The target is the NIF system FeS cluster assembly NifU N-terminal domain-containing protein of Thiopseudomonas alkaliphila.

Target sequence: MGHAMPTPTTINALQLTKHYAAQVRRDKTLTLEPPNSLLRTELQVPDVPGTQLTLEAHIVKGKLQALGYRIRSCSLGQAALGILLQYHQGLTLAQLTQAQQQLTDVLAGTLTDVSQLIWPELALFADAVTLTERHPVALLPFNGLIQLFTQAQTQELSANPSLT

Starting nanobody, numbered sequentially along the chain: QVQLQESGGGLVQAGGSLRLSCAASAAIFRRYPMGWYRQAPGKERAAAAAALLNGDTLAADSVKGRFTISRDNAKNTVYLQMNSLKPEDTAVYYCAALRLSSRYREYWGQGTQVTVSS

Co-folded model of the target and the binder:
Amino acid sequence: MGHAMPTPTTINALQLTKHYAAQVRRDKTLTLEPPNSLLRTELQVPDVPGTQLTLEAHIVKGKLQALGYRIRSCSLGQAALGILLQYHQGLTLAQLTQAQQQLTDVLAGTLTDVSQLIWPELALFADAVTLTERHPVALLPFNGLIQLFTQAQTQELSANPSLT
Amino acid sequence: QVQLQESGGGLVQAGGSLRLSCAASAAIFRRYPMGWYRQAPGKERAAAAAALLNGDTLAADSVKGRFTISRDNAKNTVYLQMNSLKPEDTAVYYCAALRLSSRYREYWGQGTQVTVSS
């Protein structure tokens, strides 16, 4: 088991993907006191057995404050979560939704202008256009966190009727 | 138009140090990881070091501990500090905006010669 980088002629998308995937190989569990309740979701990809994601989030006034995770997936899912983690502090649902849509478009091969990406690292997934069975794995962390933002909105509206 | 410009190459004795600089256009610098590649005589161009957008760095094993890459975001400049230079470090050194995907354009500087004499 060697840890030395092969003698590459370039630093390429595979090496960058591995770098971001490594950021999330160790699980991270959040501990928060009620009533700042920890939001949690568990997701799978039905057509990719063995892929599992648990996300935990602390969201305050529409901004993500902390993110916990446990992921079992191929490197694309791990790298997607690693990139999301890099941008997680203060993240809003609007920003997350934009990033998720842009990742979807990169994977579909329809967004080809890197300058349009809210997060330039999403361009790494352009090399996965032909791996269509893996696209849901790359999107899983984004879709999971969107679920948590939706839960946070629902809880906020129930606790604060005047916001309607 | 010139988008990446290297400077700082030259002749240095073994054991010495050099600092390479690469000034980049803001459009490239803000959106690409930056890297240094080198091409020794008779060899293929190979990666030496990279500085990612989040500040993390990567280095080839052959230069680990001797070369340090850094970014100055205010000046849109990436540096390669080369210490403990050896004759085998003799090469043309190229600044590059790292290709995030094979589907996107990469950008290269013109190169700067580093010669390490014994």

All structures and binding effects described here are computed, not measured.

The first step makes two replacements in the binder, Arg31Trp in CDR1 and Leu52Ser in CDR2. Arg31 hydrogen-bonds to the backbone of target Val114 and Leu117 and rests against Ser115, while Leu52 lies against target Leu16 and His19. Relative to the starting design, predicted binding deteriorates sharply. No reliable complex emerges, and the start remains the running best. Tryptophan presumably cannot reproduce arginine's hydrogen bonds, and serine is too small to cover the leucine's patch, though either loss could dominate.

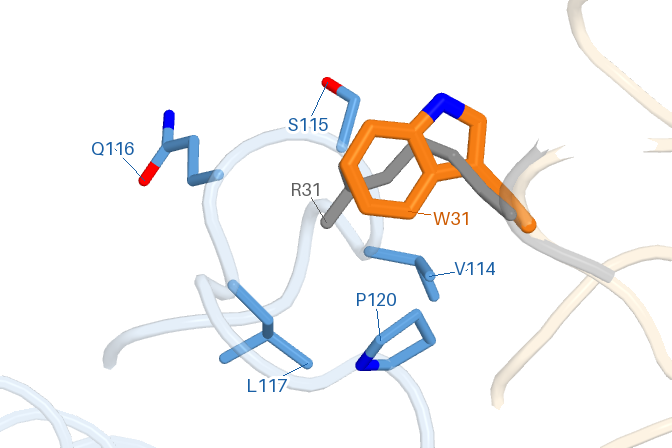
Arg31Trp near target Val114, Ser115 and Leu117, with the old side chain gray, the new one orange and target residues blue. These views use one predicted model apiece and draw its polar contacts as dashes; the discussion ignores those that don't recur across predictions.

The next step combines Arg31Phe, Asp56Val and Tyr104Phe. Besides the backbone bonds of Arg31, this concerns Asp56 of CDR2, which hydrogen-bonds to target His19, and Tyr104 of CDR3, which covers target Thr112, Val114, Ala123 and Ala126. With these in place, the binder is predicted to underperform the running best. Its placement is uncertain, and the replacements are dropped. Each removes a polar group, and those at positions 31 and 56 have identifiable partners, making them the likelier causes.

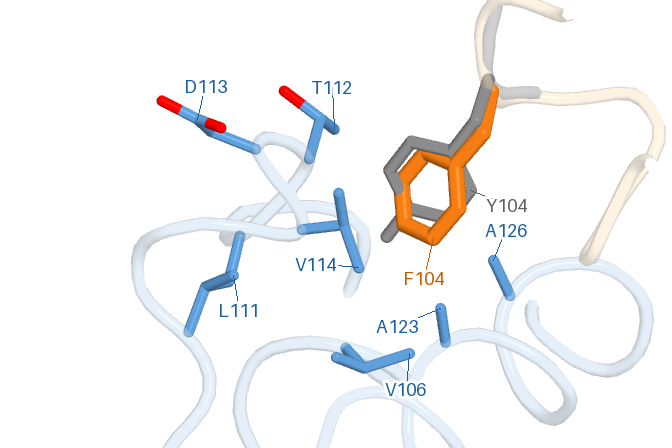
Tyr104Phe among target Thr112, Val114, Ala123 and Ala126.

Asn54Leu and Tyr104Ser follow. Asn54, in CDR2, hydrogen-bonds to target Gln86, and Tyr104 makes the broad contact just described. This variant's computed affinity probably rises above the running best, and both replacements are carried forward. Leu54 lies against target Gln86 and Tyr87, whereas Ser104 only grazes Val114. Binder Leu58 gains contact with target His19 and binder Leu100 with target Pro120, while binder Ser101 loses its hydrogen bond to target Asp127. The tyrosine ring is evidently dispensable; its removal may let the loop settle differently, or the gain may come from Leu54.

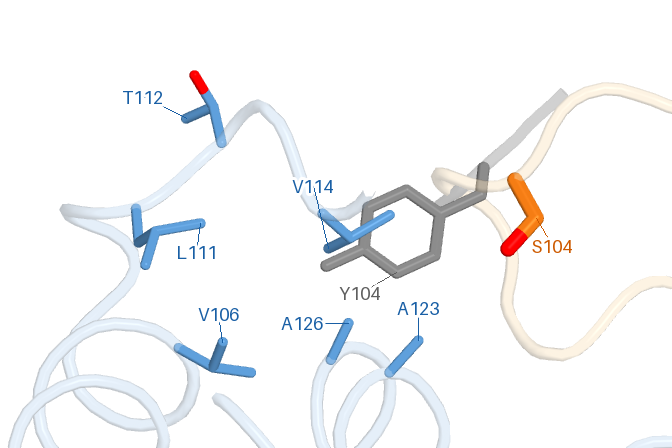
Tyr104Ser beside target Thr112, Val114, Ala123 and Ala126.

Arg31Ile is then paired with Asp56Glu. Arg31 now bonds to the backbone of target Ser115 and Leu117 and also touches Pro120, while Asp56 still engages target His19. Scoring the pair suggests poorer binding to the target, and neither is kept. Ile31 touches target Val114 and Ser115 but has no side-chain donor for their backbone. Glu56 preserves the hydrogen bond to His19, yet its close packing there disappears, as does that of binder Leu58. Retaining the acid is apparently not enough to rescue this combination.

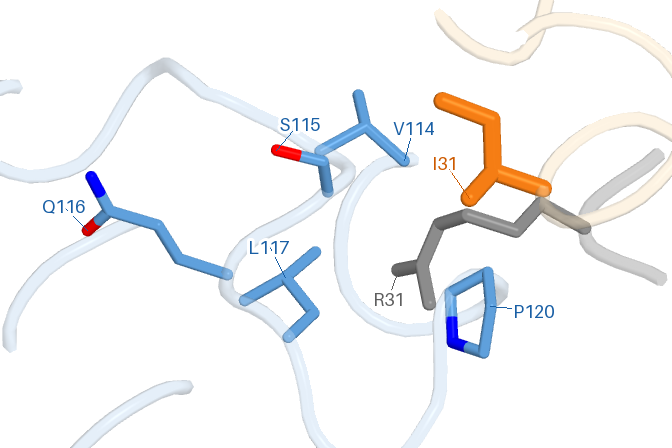
Arg31Ile beside target Val114, Ser115, Leu117 and Pro120.

Ala50Thr and Asp56Arg both alter CDR2, where Ala50 just brushes target Ile11 and Asp56 pairs with target His19. When they are applied, contact with the target should weaken greatly. The binder finds no dependable position, and the running best stands. Arginine reverses the charge beside the histidine and substitutes hydrogen-bond donors for an acceptor; threonine may also crowd a space suited to alanine.

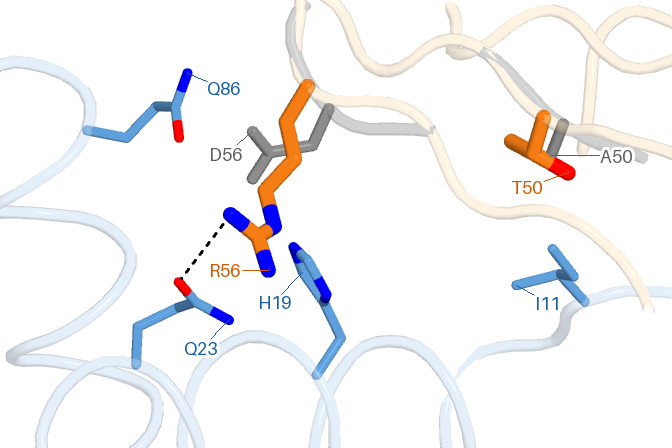
Asp56Arg and Ala50Thr near target Ile11, His19, Gln23 and Gln86.

The following step brings together Leu54Asn, Ser101Gly and Ser102Asn. Leu54 rests on target Gln86 and Tyr87. In CDR3, Ser101 only skims target Ala123, Ala126 and Asp127, and Ser102 bonds to Asp127 through both backbone and side chain. Relative to the running best, modelled binding improves, and all three are adopted. Asn54 recovers its bond to Gln86, and Gly101 makes only slight contact. Asn102 keeps the bonds to Asp127, adds one to the Ala126 backbone and nestles against both residues. This fuller engagement, perhaps eased by glycine's flexibility, may outweigh the lost contacts of binder Leu58 with target His19 and binder Leu100 with target Ala123.

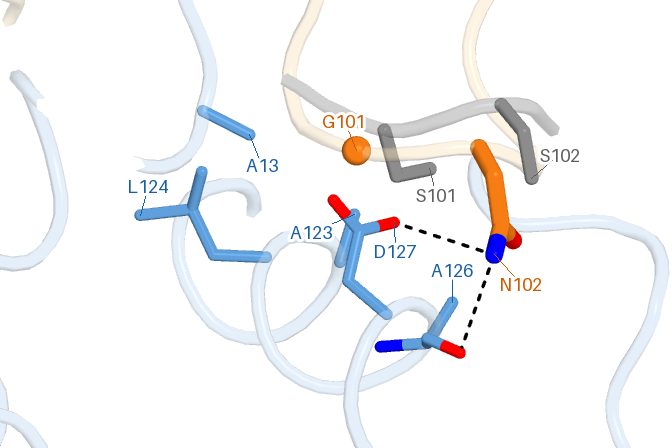
Ser102Asn and Ser101Gly beside target Ala123, Leu124, Ala126 and Asp127.

Leu100Lys, Gly101Trp and Arg103Thr all fall in CDR3. Leu100 lies against target Pro120 and Leu124 and shares a backbone hydrogen bond with the latter, Gly101 sits lightly on the same stretch, and Arg103 contacts target Thr112 and Ala126. With this set in place, the binder is expected to underperform the running best by a wide margin. No credible complex forms, so the set is discarded. A charge on a nonpolar patch, a bulky ring replacing glycine and a shortened residue 103 are all plausible liabilities.

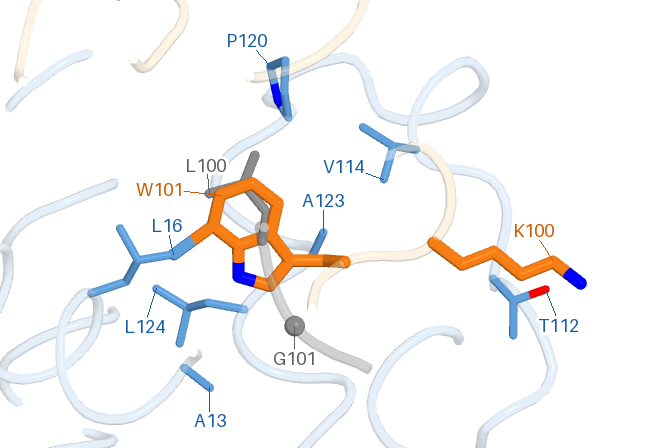
Gly101Trp and Leu100Lys near target Pro120, Ala123 and Leu124.

Leu53Val and Asp56Val return to CDR2, where Leu53 contacts target Pro120 and Glu121 and Asp56 bonds to target His19. The variant's predicted affinity probably sinks far below the running best. It has no well-defined binding mode and is not retained. Valine likely lacks the reach of leucine at position 53, and its side chain cannot accept a hydrogen bond at position 56.

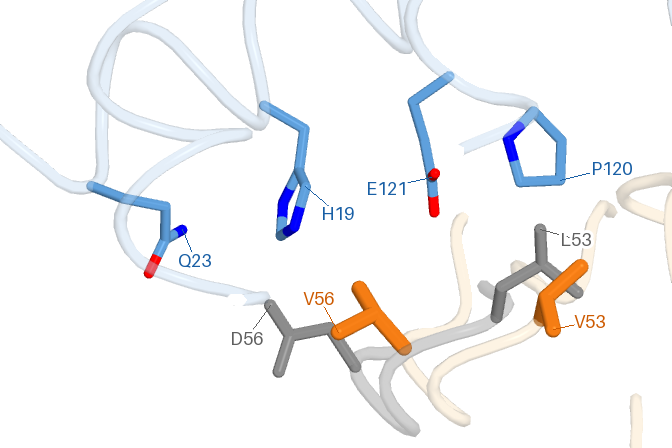
Asp56Val and Leu53Val near target His19, Gln23, Pro120 and Glu121.

Arg31Thr and Arg103Ala replace two arginines. The former now bonds to the backbone of target Val114, Ser115 and Leu117, and the latter leans on target Thr112 and Ala126. Scoring them suggests much poorer binding. The complex cannot be placed with confidence, and both arginines stay. Threonine is polar but probably too short to span those backbone groups, while alanine offers little packing surface.

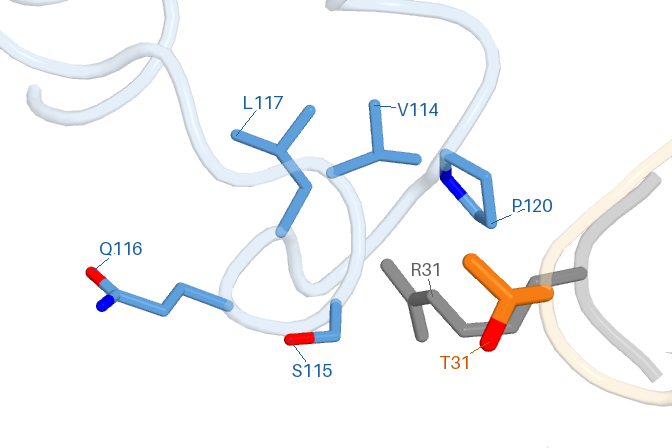
Arg31Thr near target Val114, Ser115, Leu117 and Pro120.

Pro33Asp accompanies Leu100Phe. Pro33, in CDR1, makes marginal contact with target Leu16, and Leu100 sits on target Pro120 and Leu124. When these are applied, contact with the target should weaken severely. No trustworthy arrangement results, and the pair is rejected. Aspartate would bring a charge near a leucine and remove proline's restraint on the loop, while a rigid ring may fit less well at position 100.

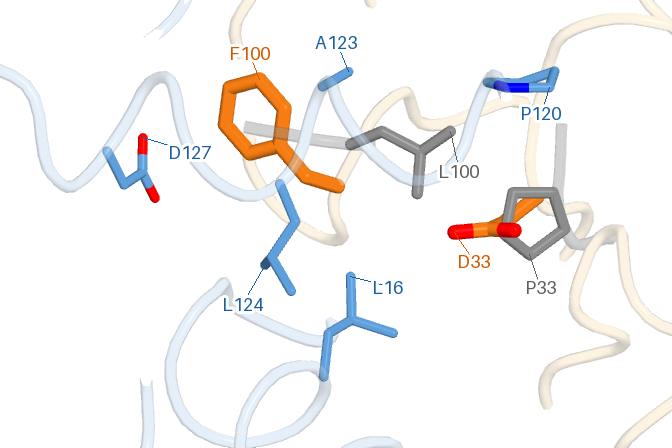
Leu100Phe and Pro33Asp near target Leu16, Pro120, Ala123 and Leu124.

Arg31Pro, Asn54Lys and Leu100Tyr are tried together, at residues that engage the target's Val114 to Leu117 backbone, Gln86, and Pro120 and Leu124, respectively. Relative to the running best, computed binding deteriorates, and none is kept. Pro31 touches only target Pro120, and Lys54 lies along Gln86 and Tyr87. Tyr100 spreads over target Val114, Pro120, Glu121, Ala123 and Leu124, and binder Tyr32 also reaches Val114. However, binder Asn102 loses its side-chain bond to target Asp127 and its packing there and on Ala126. The extra surface seemingly fails to repay the missing hydrogen bonds.

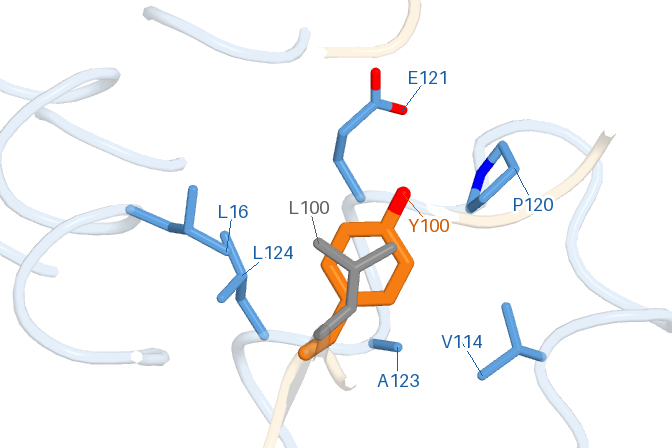
Leu100Tyr among target Val114, Pro120, Glu121, Ala123 and Leu124.

Arg31Tyr and Asn102Arg alter the residue bonded to the target's Val114 to Leu117 backbone and the one bonded to target Ala126 and Asp127. With both in place, the binder is predicted to fall well short of the running best. It lacks a convincing docked position and is set aside. Although arginine could in principle pair with Asp127, it may be too long for this site, and losing Arg31 could alone explain the result.

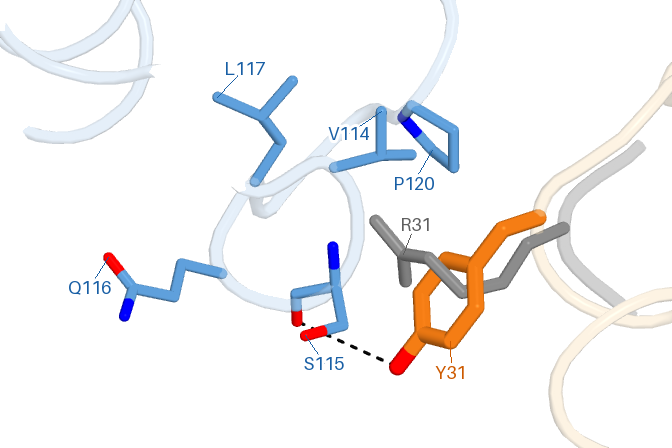
Arg31Tyr near target Val114, Ser115, Leu117 and Pro120.

Asn54Lys is next combined with Asn102His. Asn54 bonds to target Gln86, and Asn102 to target Asp127 and the Ala126 backbone. This variant's modelled affinity probably rises above the running best, which it replaces. Lys54 gives up the hydrogen bond and extends along Gln86 and Tyr87. His102 keeps the packing and the bonds to Asp127 but not the bond to Ala126. Since hydrogen bonds are lost, the contacts do not readily explain the gain, although a histidine ring may suit the acidic partner.

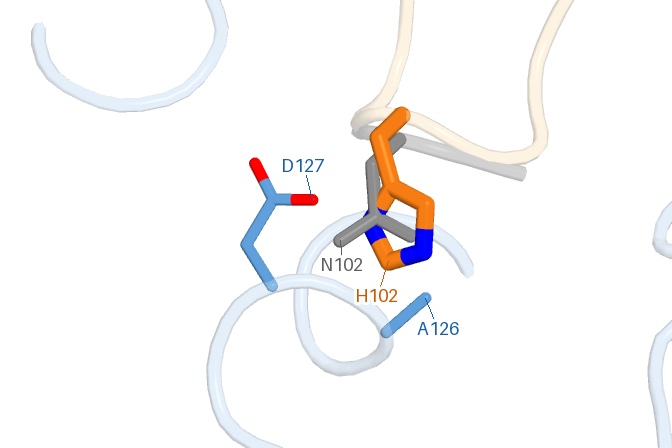
Asn102His beside target Ala126 and Asp127.

Ala50Ile and Arg99His affect peripheral residues: Ala50 grazes target Ile11, and Arg99, in CDR3, grazes target Ala13 and Leu16. Scoring the pair suggests far poorer binding, and it is not carried forward. The binder shifts on the target. Ile50 now presses on Ile11, His99 meets target Val114 and binder Trp108 meets target Pro8. Meanwhile binder Leu98 loses Ile11, and binder His102 loses its packing and backbone bond with target Asp127. Added bulk at position 50 may displace established contacts, though His99 could also drive the movement.

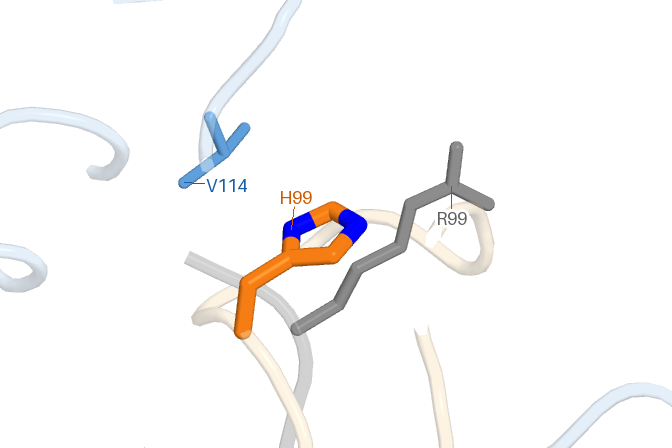
Arg99His near target Val114, with the old binder superimposed on the new pose.

Asp56Met and Leu98Trp replace the binder's hydrogen-bond partner for target His19 and a CDR3 leucine resting on target Ile11. When they are applied, contact with the target should weaken markedly. The predicted placement is unreliable, and the running best is unchanged. Methionine is a poor substitute for a carboxylate, and tryptophan may overfill the space around Ile11.

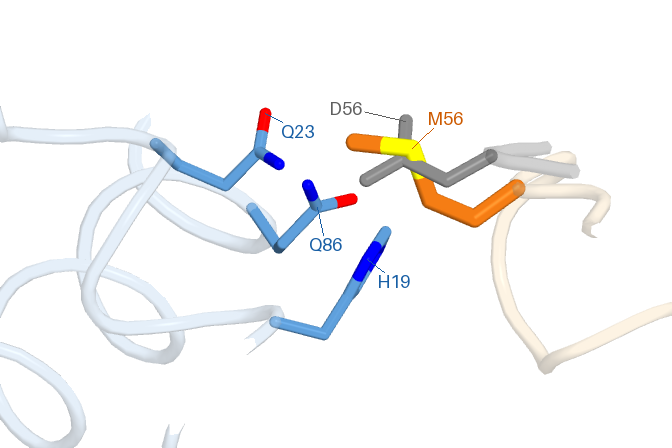
Asp56Met near target His19, Gln23 and Gln86.

Arg31Trp recurs, now with Gly101His. Arg31 still holds the target's Val114, Ser115 and Leu117 backbone, and Gly101 lies lightly against target Ala13, Ala123, Leu124 and Asp127. With these in place, the binder is expected to underperform the running best, and both are dropped. Trp31 covers Val114, Ser115 and Pro120 without hydrogen bonding, and His101 contacts Ala123 and Ala126. Binder Tyr32 and Leu100 gain target Val114 and Ala123, respectively, but binder His102 and Arg103 both lose target Ala126, and Arg103 also loses Thr112. A side chain at position 101 thus appears to compete with its neighbors.

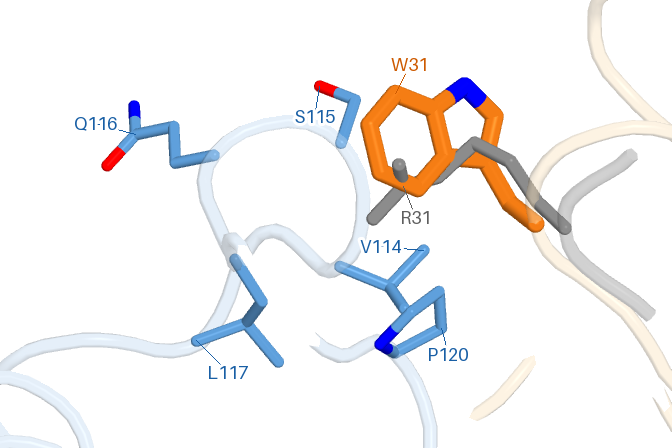
Arg31Trp beside target Val114, Ser115, Leu117 and Pro120.

Leu53Val, Leu58Arg and Gly101Asn come next. Leu53 contacts target Pro120 and Glu121, Leu58 bridges target Ile11 and His19, and Gly101 has only glancing contacts. The variant's predicted affinity probably sinks far below the running best. With no dependable complex, it is discarded. Arginine would put a charge against Ile11, valine shortens residue 53, and asparagine may restrict the CDR3 loop.

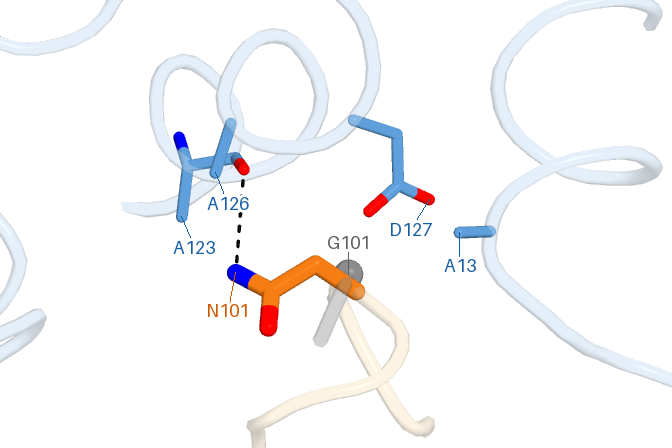
Gly101Asn near target Ala13, Ala123, Ala126 and Asp127.

Leu53Ser, Ala59Met and His102Arg make up another step. Leu53 rests on target Pro120 and Glu121, Ala59 in CDR2 has no consistent target contact, and His102 bonds to target Asp127. Scoring them suggests much poorer binding. The binding mode is again unresolved, and the running best is retained. Serine likely forfeits the nonpolar contact with Pro120, and arginine may not reproduce histidine's compact fit; the role of Met59 is unclear.

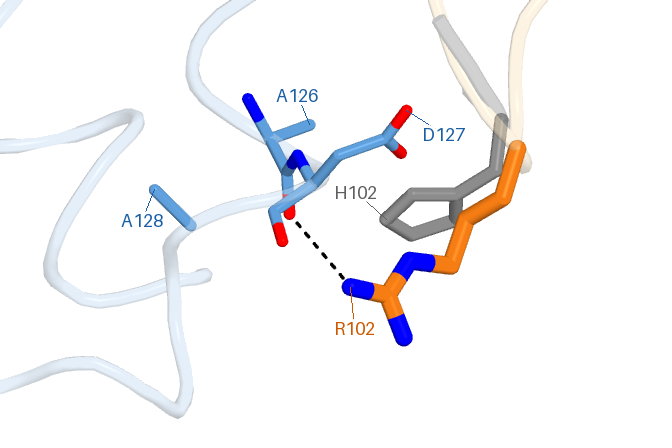
His102Arg near target Ala126, Asp127 and Ala128.

The best design overall carries Asn54Lys, Ser101Gly, Ser102His and Tyr104Ser relative to the start. It is predicted to bind far better, with a confidently modelled interface.

Final sequence: QVQLQESGGGLVQAGGSLRLSCAASAAIFRRYPMGWYRQAPGKERAAAAAALLKGDTLAADSVKGRFTISRDNAKNTVYLQMNSLKPEDTAVYYCAALRLGHRSREYWGQGTQVTVSS

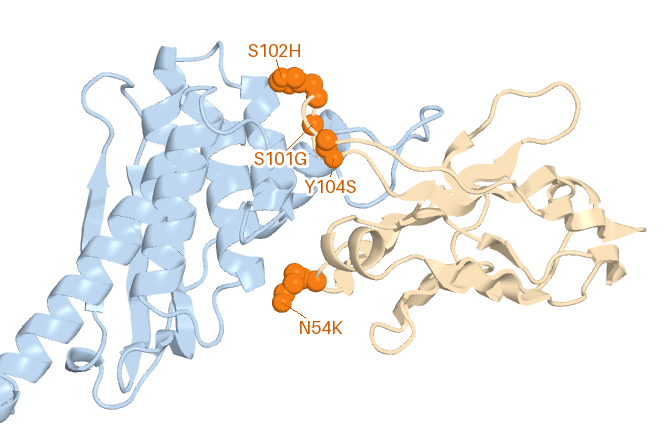
The final complex, with the target pale blue, the binder pale orange and side chains differing from the start as orange spheres.

Because replacements always come in groups, preferences at single positions remain inferences. The predictions favor a binder with a long hydrogen-bond donor, Arg31, facing the target's Val114 to Leu117 backbone, a short acid, Asp56, at target His19, and a compact donor such as His102 or Asn102 at target Asp127. Between these they favor leucines: binder Leu52 on target Leu16 and His19, Leu53 and Leu100 around target Pro120, and Leu58 and Leu98 on target Ile11. Binder Arg103 covers target Thr112 and Ala126, and framework Tyr37, Glu44 and Ala47, never varied, hold target Thr9 to Ile11. Binder position 54 accepts varied side chains near target Gln86, and positions 101 and 104 can be small. The predictions disfavor combinations that replace Arg31 or Asp56, shorten or charge the leucines, put rings at positions 98 or 100, enlarge positions 50 or 101, or place arginine at position 102.